# A nanobody against an MI domain-containing protein

The target, an MI domain-containing protein from Bilateria: MFITTNVHVPQKNTEPIILEYLEHGDTGEAILAFDEIPFGSKRFMIPVIAVEIAMDHKPSHREMTSVLVSDLYGRVVTQKDIGRAFDMLLKNLSDLILDTPDAPTVLGNFIARAIADDCLPPKFVQSYKDKVECDHAR

The starting nanobody: QVQLVESGGGLVQAGGSLRLSCAASGSILDFFWMGWYRQAPGKERELVAAIFILVDSTYYADSVKGRFTISRDNAKNTVYLQMNSLKPEDTAVYYCAAQGILTGQQYWGQGTQVTVSS

The site was a helical surface running from target Leu90 to His136. Its hydrophobic side chains, including Leu90, Leu93, Ile97, Ile111, Val125 and Tyr128, lay among polar ones such as Thr105, Asn109 and Lys129. The nanobody met it with all three CDR loops and framework Arg72.

All structures and binding outcomes here were predicted by computer, and none was measured. Each mutant was built on the best design so far, the current lead, and compared with it. Mutations were always in the binder, whose numbering is sequential rather than by an antibody scheme.

## The CDR2 edge and the surface around target Gly108

The first mutation was Ser57 to Arg, at a CDR2 position with no stable hold on the target. This mutant was predicted to engage the target less strongly than the starting design did. Arg57 hydrogen-bonded to the backbone of target Lys91, and binder Trp33 to that of target Pro104. Placing a positive charge near a lysine may have cost more than these bonds returned.

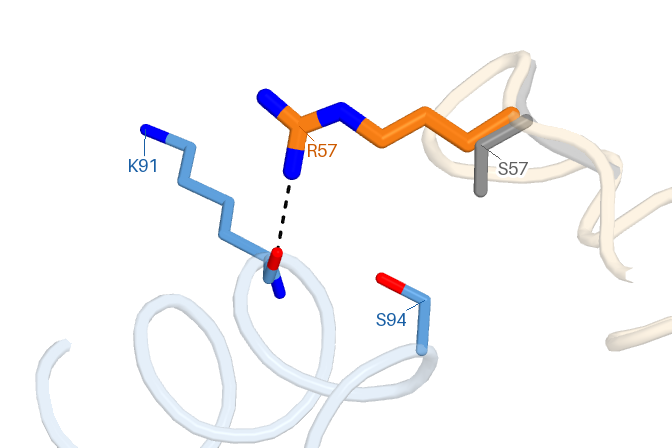
Ser57 to Arg near target Lys91 and Ser94, with the old side chain gray, the new one orange and target residues blue. Only one of the repeated predictions is pictured each time, with dashes for its possible hydrogen bonds; some don't hold up in repeat predictions, and the text doesn't count them.

Phe32 to Ile in CDR1 came with Ile53 to Pro in CDR2. Phe32 had rested on target Gly108 and Ile111, while Ile53 only grazed target Val132. With both mutations, the binder held the target more firmly in the model and became the current lead. Ile32 lay against target Leu90 and Gly108, Pro53 made no lasting contact, and binder Ile101 reached target Ile111. A smaller residue at 32 may have fitted better, though neither mutation was isolated.

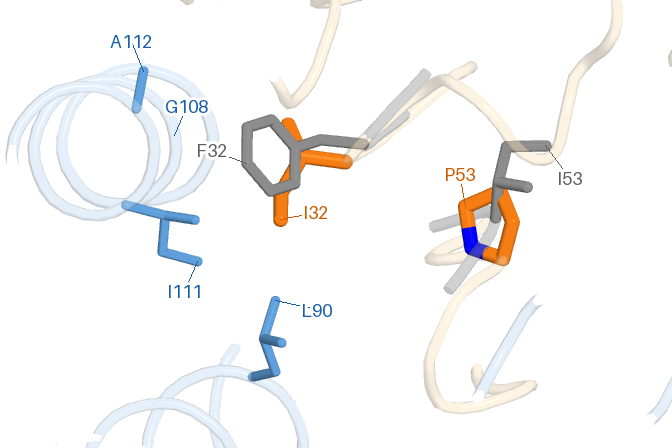
Phe32 to Ile and Ile53 to Pro, with target Leu90, Gly108, Ile111 and Ala112.

The next mutant combined Ile32 to Phe with Ile101 to Val in CDR3. Ile32 had touched target Leu90 and Gly108, and Ile101 target Ile111 and Val125. The pair likely made a far looser binder than the current lead. No reliable binding arrangement emerged, so the contacts offered no explanation.

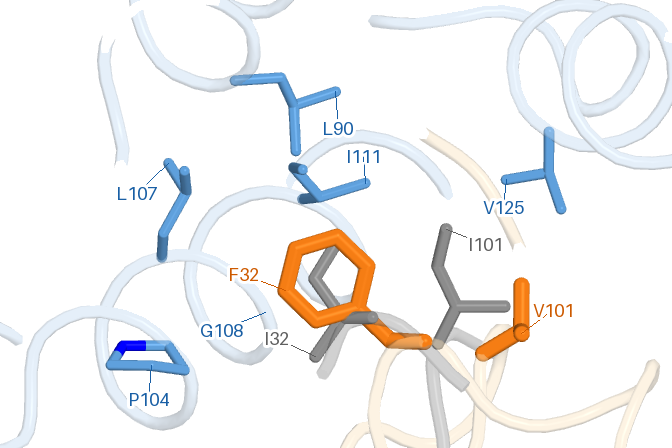
Ile32 to Phe and Ile101 to Val, with target Leu90, Gly108, Ile111 and Val125.

Ile101 to Val was then made alone, shortening the side chain that lay against target Ile111 and Val125. This mutant was predicted to engage the target more strongly and became the current lead. Val101 kept the contact with target Val125, while binder Ile32 now reached target Ile111. The previous mutant differed only in having Phe32, which pointed to that ring, perhaps through crowding, as the cause of its large drop.

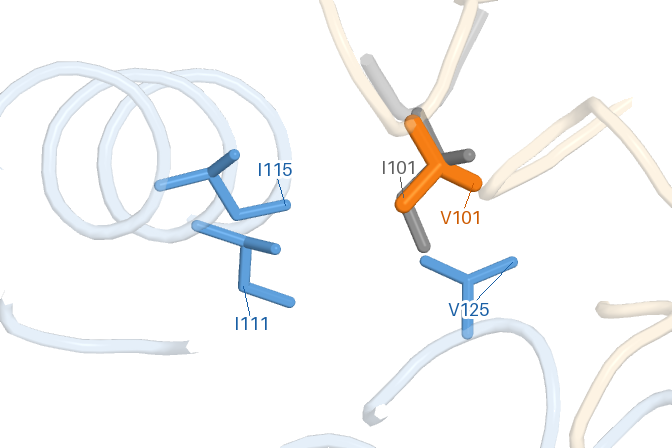
Ile101 to Val, with target Ile111, Ile115 and Val125.

## CDR1 and the hydrophobic face of CDR2

Ile32 to Arg was paired with Leu54 to Pro. Ile32 had nestled against target Leu90, Gly108 and Ile111, and Leu54 against target Tyr128. With these mutations, the binder's predicted hold was far weaker, and the model could not place it reliably. Burying a charge among nonpolar residues and constraining the CDR2 backbone were both plausible causes.

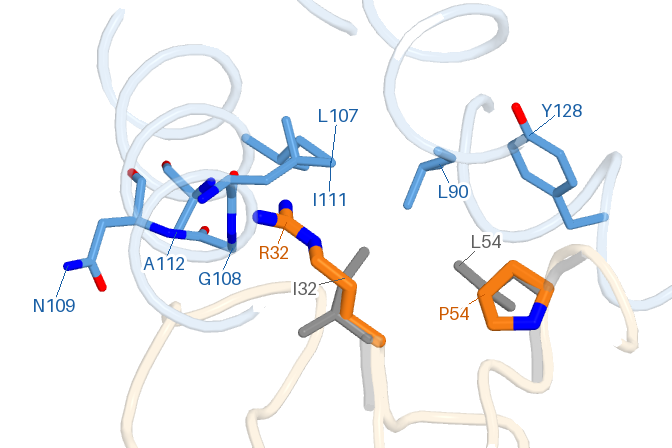
Ile32 to Arg and Leu54 to Pro, laid onto the earlier design's pose, with target Leu90, Gly108, Ile111 and Tyr128.

Leu29 to Trp came with Gln99 to Asn. In CDR1, Leu29 had leaned on target Lys129 and Val132. In CDR3, Gln99 had touched target Gly108 and hydrogen-bonded to target Asn109. Together the mutations likely made a much looser binder, again without a dependable structure. Tryptophan may have been too bulky, or asparagine too short to keep the hydrogen bond.

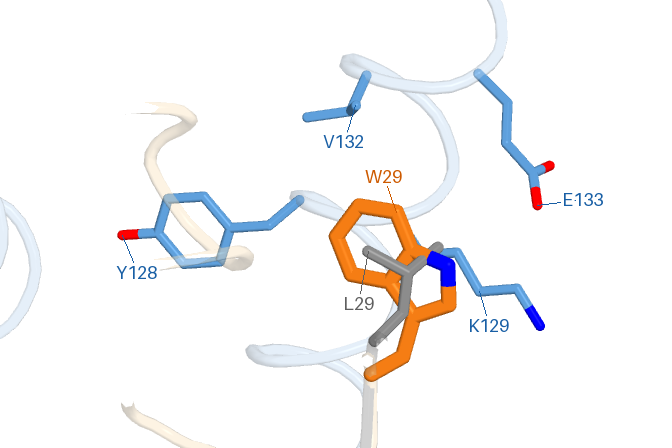
Leu29 to Trp, with target Tyr128, Lys129, Val132 and Glu133.

Phe52 to Leu replaced a CDR2 ring that spanned target Leu93, Ile97 and Pro104. The mutant was predicted to engage the target far less strongly than the current lead did. Leu52 reached only target Leu93, suggesting that this patch needed the breadth of the ring.

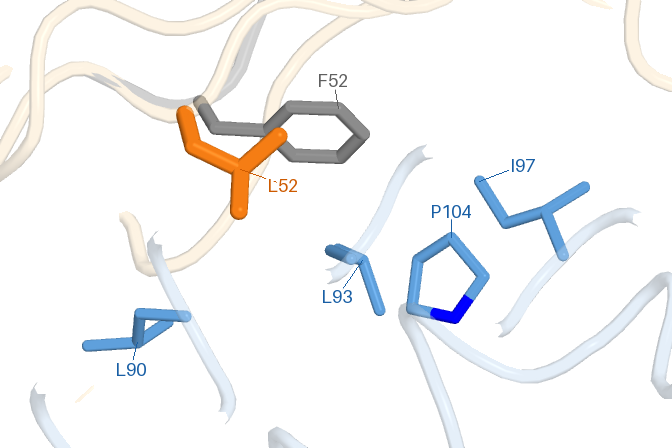
Phe52 to Leu, with target Leu90, Leu93, Ile97 and Pro104.

Pro53 to Ile restored the original residue where proline just brushed target Val132. With this mutation, the modelled binder held the target less firmly. Ile53 found no regular partner. Binder Trp33 and Gln106 gained hydrogen bonds and Tyr59 met target Ser94, but Phe52 lost target Ile97. Position 53 therefore seemed to act indirectly, perhaps through loop shape.

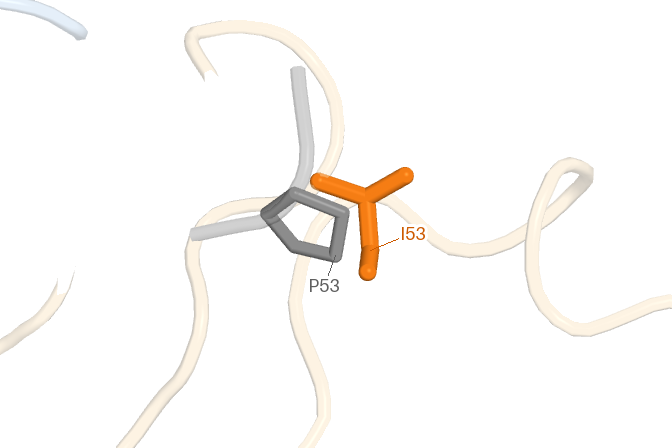
Pro53 to Ile, with no target residue near enough to be drawn.

## Around target Pro104 and Thr105

Ile32 to His was combined with Gly100 to Leu. Ile32 had touched target Leu90, Gly108 and Ile111, whereas Gly100 in CDR3 had no consistent contact. The pair likely made a tighter binder, and this mutant became the current lead. His32 stayed against target Gly108 and hydrogen-bonded to the backbone of target Pro104. Leu100 made no stable contact, and binder Phe52 slipped off target Ile97. Either the new bond or a less flexible CDR3 could have explained the gain.

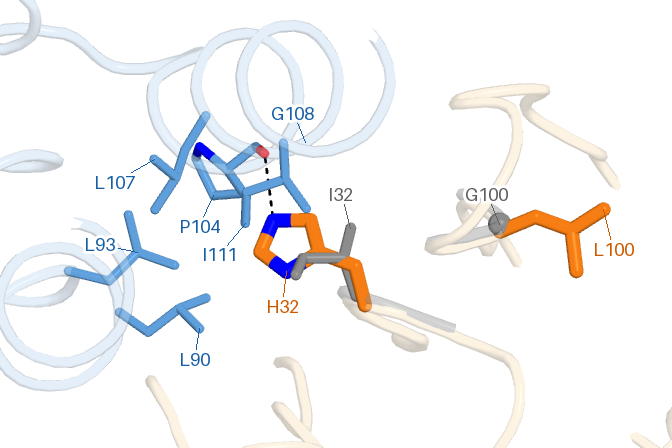
Ile32 to His and Gly100 to Leu, with target Leu90, Pro104, Gly108 and Ile111.

Next came Phe52 to Gln with Gly104 to Leu. Phe52 had covered target Leu93 and Pro104, while binder Gly104 in CDR3 skimmed target Gly108, Asn109 and Ala112. This mutant was predicted to engage the target much less strongly, and its placement was uncertain. Glutamine probably suited the hydrophobic patch poorly, and leucine may have lacked room where glycine had been.

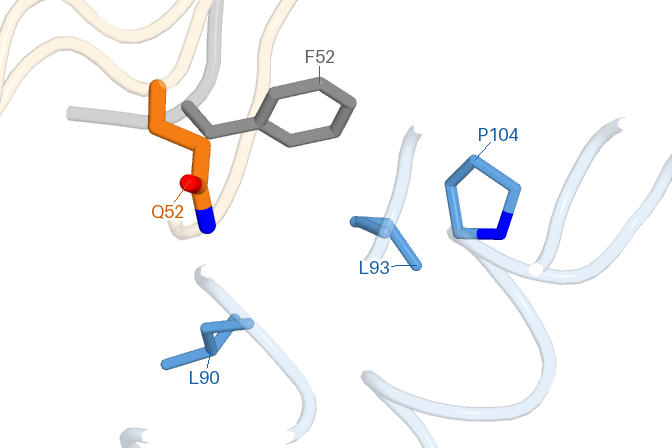
Phe52 to Gln, laid onto the earlier design's pose, with target Leu90, Leu93 and Pro104.

Leu29 to Met accompanied Gln106 to Arg. Leu29 had rested on target Lys129 and Val132, and Gln106 in CDR3 had only lightly touched target Thr105. With both mutations, the computed hold on the target was far weaker. Yet Met29 kept the same partners, and Arg106 formed a salt bridge with target Asp102 while pressing against and hydrogen-bonding to target Thr105. The contacts did not account for the loss.

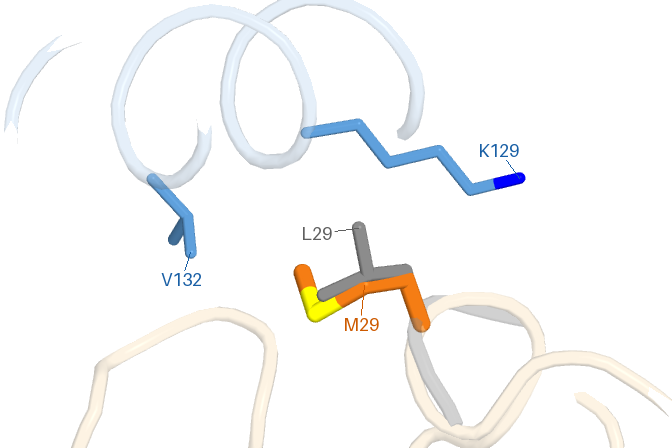
Leu29 to Met, with target Lys129 and Val132.

His32 to Phe was paired with Leu102 to Ile. His32 had bonded to the backbone of target Pro104 and touched Gly108, while Leu102 in CDR3 lay on target Ile115. These mutations likely made a looser binder than the current lead. Phe32 spread across target Leu90, Pro104, Leu107, Gly108 and Ile111 but could not form the hydrogen bond. Ile102 only grazed the target, and binder Val55 lost target Lys91. Either mutation could have been responsible.

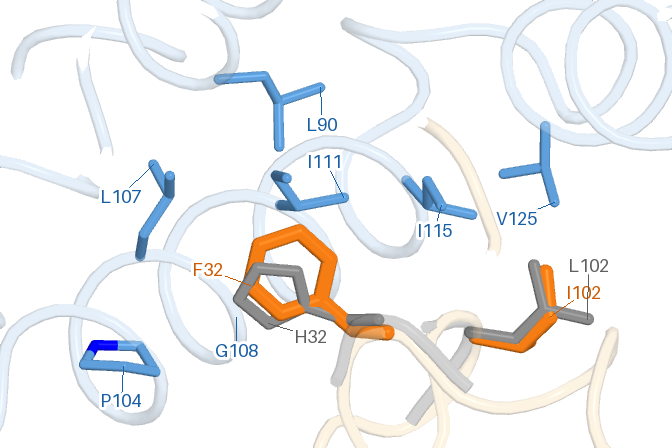
His32 to Phe and Leu102 to Ile, with target Leu90, Pro104, Gly108, Ile111 and Ile115.

## The aromatic contacts and the rim

Trp33 to Tyr came with Asp56 to Gly. Trp33 in CDR1 had lain against target Pro104, while Asp56 in CDR2 had no persistent contact in the current lead. The mutant was predicted to engage the target less strongly. Tyr33 kept target Pro104 and hydrogen-bonded to target Thr105, Gly56 stayed out of contact, and binder Asn74 reached target His136. A smaller ring or a floppier CDR2 may have outweighed the added contacts.

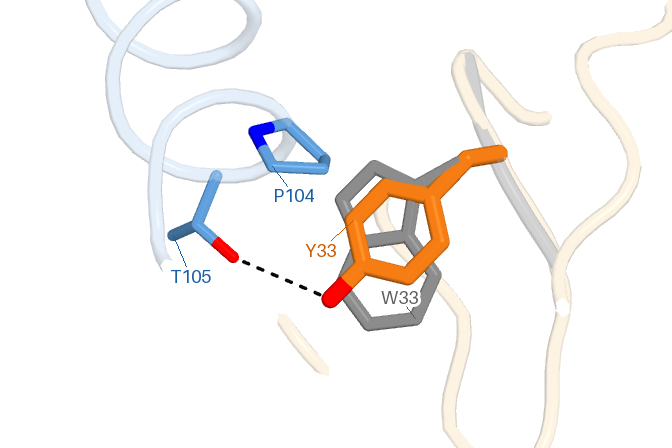
Trp33 to Tyr, with target Pro104 and Thr105.

Phe52 to Leu was tried in this newer background, where the ring touched target Leu93 and Pro104. With leucine, the binder held the target less firmly in the model. Leu52 again reached only target Leu93. Binder His32 gained target Leu107 and Gln99 gained target Thr105, but these apparently did not make up for the ring.

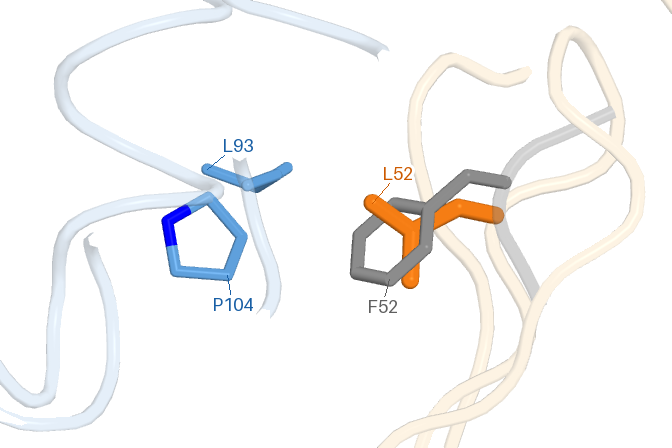
Phe52 to Leu, with target Leu93 and Pro104.

Leu102 to Tyr enlarged the side chain resting on target Ile115. This likely left the binder neither tighter nor looser, and the current lead was kept. Tyr102 extended across target Ile115, Pro122 and Val125. There seemed to be room for a ring here, but little reward for it.

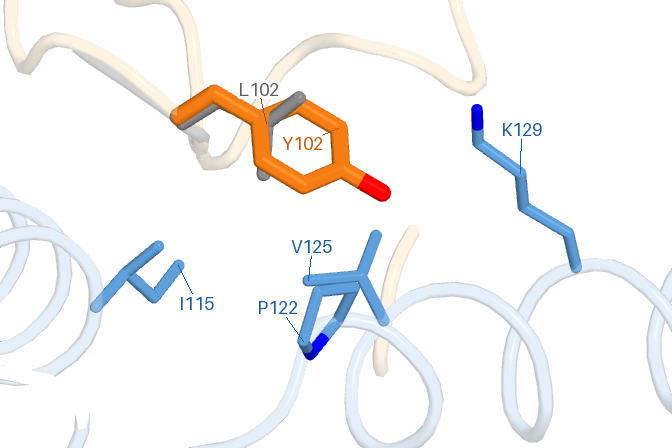
Leu102 to Tyr, with target Ile115, Pro122, Val125 and Lys129.

Leu29 to Met was then combined with Pro53 to Ile. Leu29 had touched target Lys129 and Val132, while Pro53 had no steady partner. This mutant was predicted to engage the target more strongly and became the current lead. Met29 kept leucine's partners, Ile53 brushed target Val132, and binder Gln99 settled against target Thr105. These small shifts did not clearly explain the gain. Both mutations had appeared in mutants predicted to be weaker, so their effects probably depended on context.

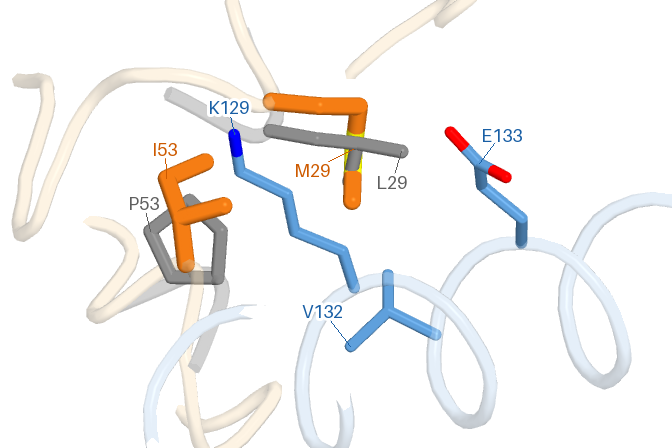
Leu29 to Met and Pro53 to Ile, with target Lys129, Val132 and Glu133.

Phe52 to Tyr was paired with Val55 to Pro. Phe52 had covered target Leu93 and Pro104, and Val55 in CDR2 target Leu90, Lys91 and Tyr128. With these mutations, the predicted hold was far weaker. Tyr52 kept the ring's contacts, Pro55 lost target Lys91, and binder Leu54 gained target Val125. A hydroxyl in a nonpolar patch or a strained loop may have been the cause.

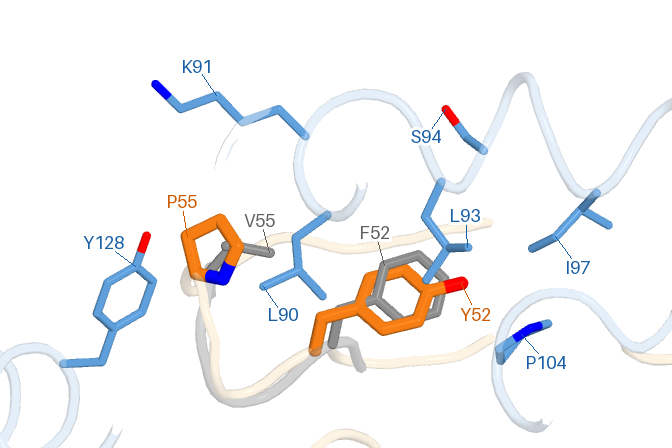
Phe52 to Tyr and Val55 to Pro, with target Leu90, Lys91, Leu93, Pro104 and Tyr128.

## The whole interface

The best design overall carried Leu29 to Met, Phe32 to His, Gly100 to Leu and Ile101 to Val, with position 53 back at isoleucine. It was predicted to bind far better than the starting nanobody, with a confidently modelled interface.

Its sequence: QVQLVESGGGLVQAGGSLRLSCAASGSIMDFHWMGWYRQAPGKERELVAAIFILVDSTYYADSVKGRFTISRDNAKNTVYLQMNSLKPEDTAVYYCAAQLVLTGQQYWGQGTQVTVSS

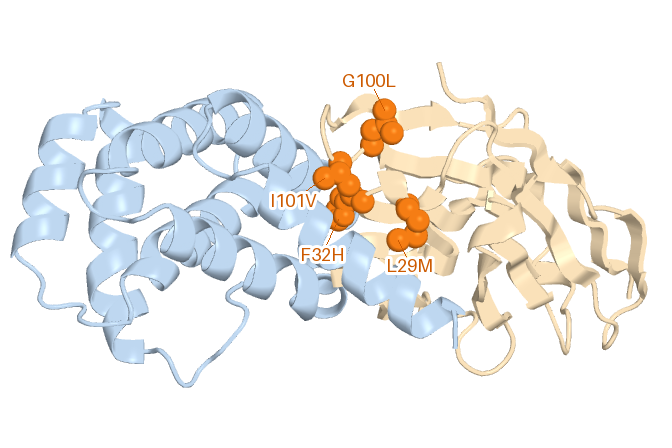
The final complex, with the target pale blue, the binder pale orange and side chains that differ from the start as orange spheres.

The predictions favored a hydrophobic center, with binder Phe52 on target Leu93 and Pro104, Trp33 on Pro104, and Leu54 and Val55 against target Leu90 and Tyr128. Binder position 101 favored the smaller valine against target Val125, while 102 accepted leucine or tyrosine on target Ile115. Position 32 did best with histidine, which bonded to the target backbone, though it arrived together with Leu100.

Around this center, the favored design placed Met29 on target Lys129 and Val132, and Tyr59 on target Ser94 and Ile97. Binder Asp30 formed a salt bridge with target Lys129, Gln99 hydrogen-bonded to target Thr105 and Asn109, and Asp56 and Arg72 to target His136, although Asp56 also sat near the like charge of target Asp135. These residues were never varied on their own.

The predictions argued most clearly against leucine at binder position 52, a return to phenylalanine at 32 and arginine at 57. Proline at 54 or 55, arginine at 32 or 106, and added bulk at 104 were suspect, but appeared only in paired mutations. Overall, the predictions favored side chains that fitted this surface over those that simply touched more of it.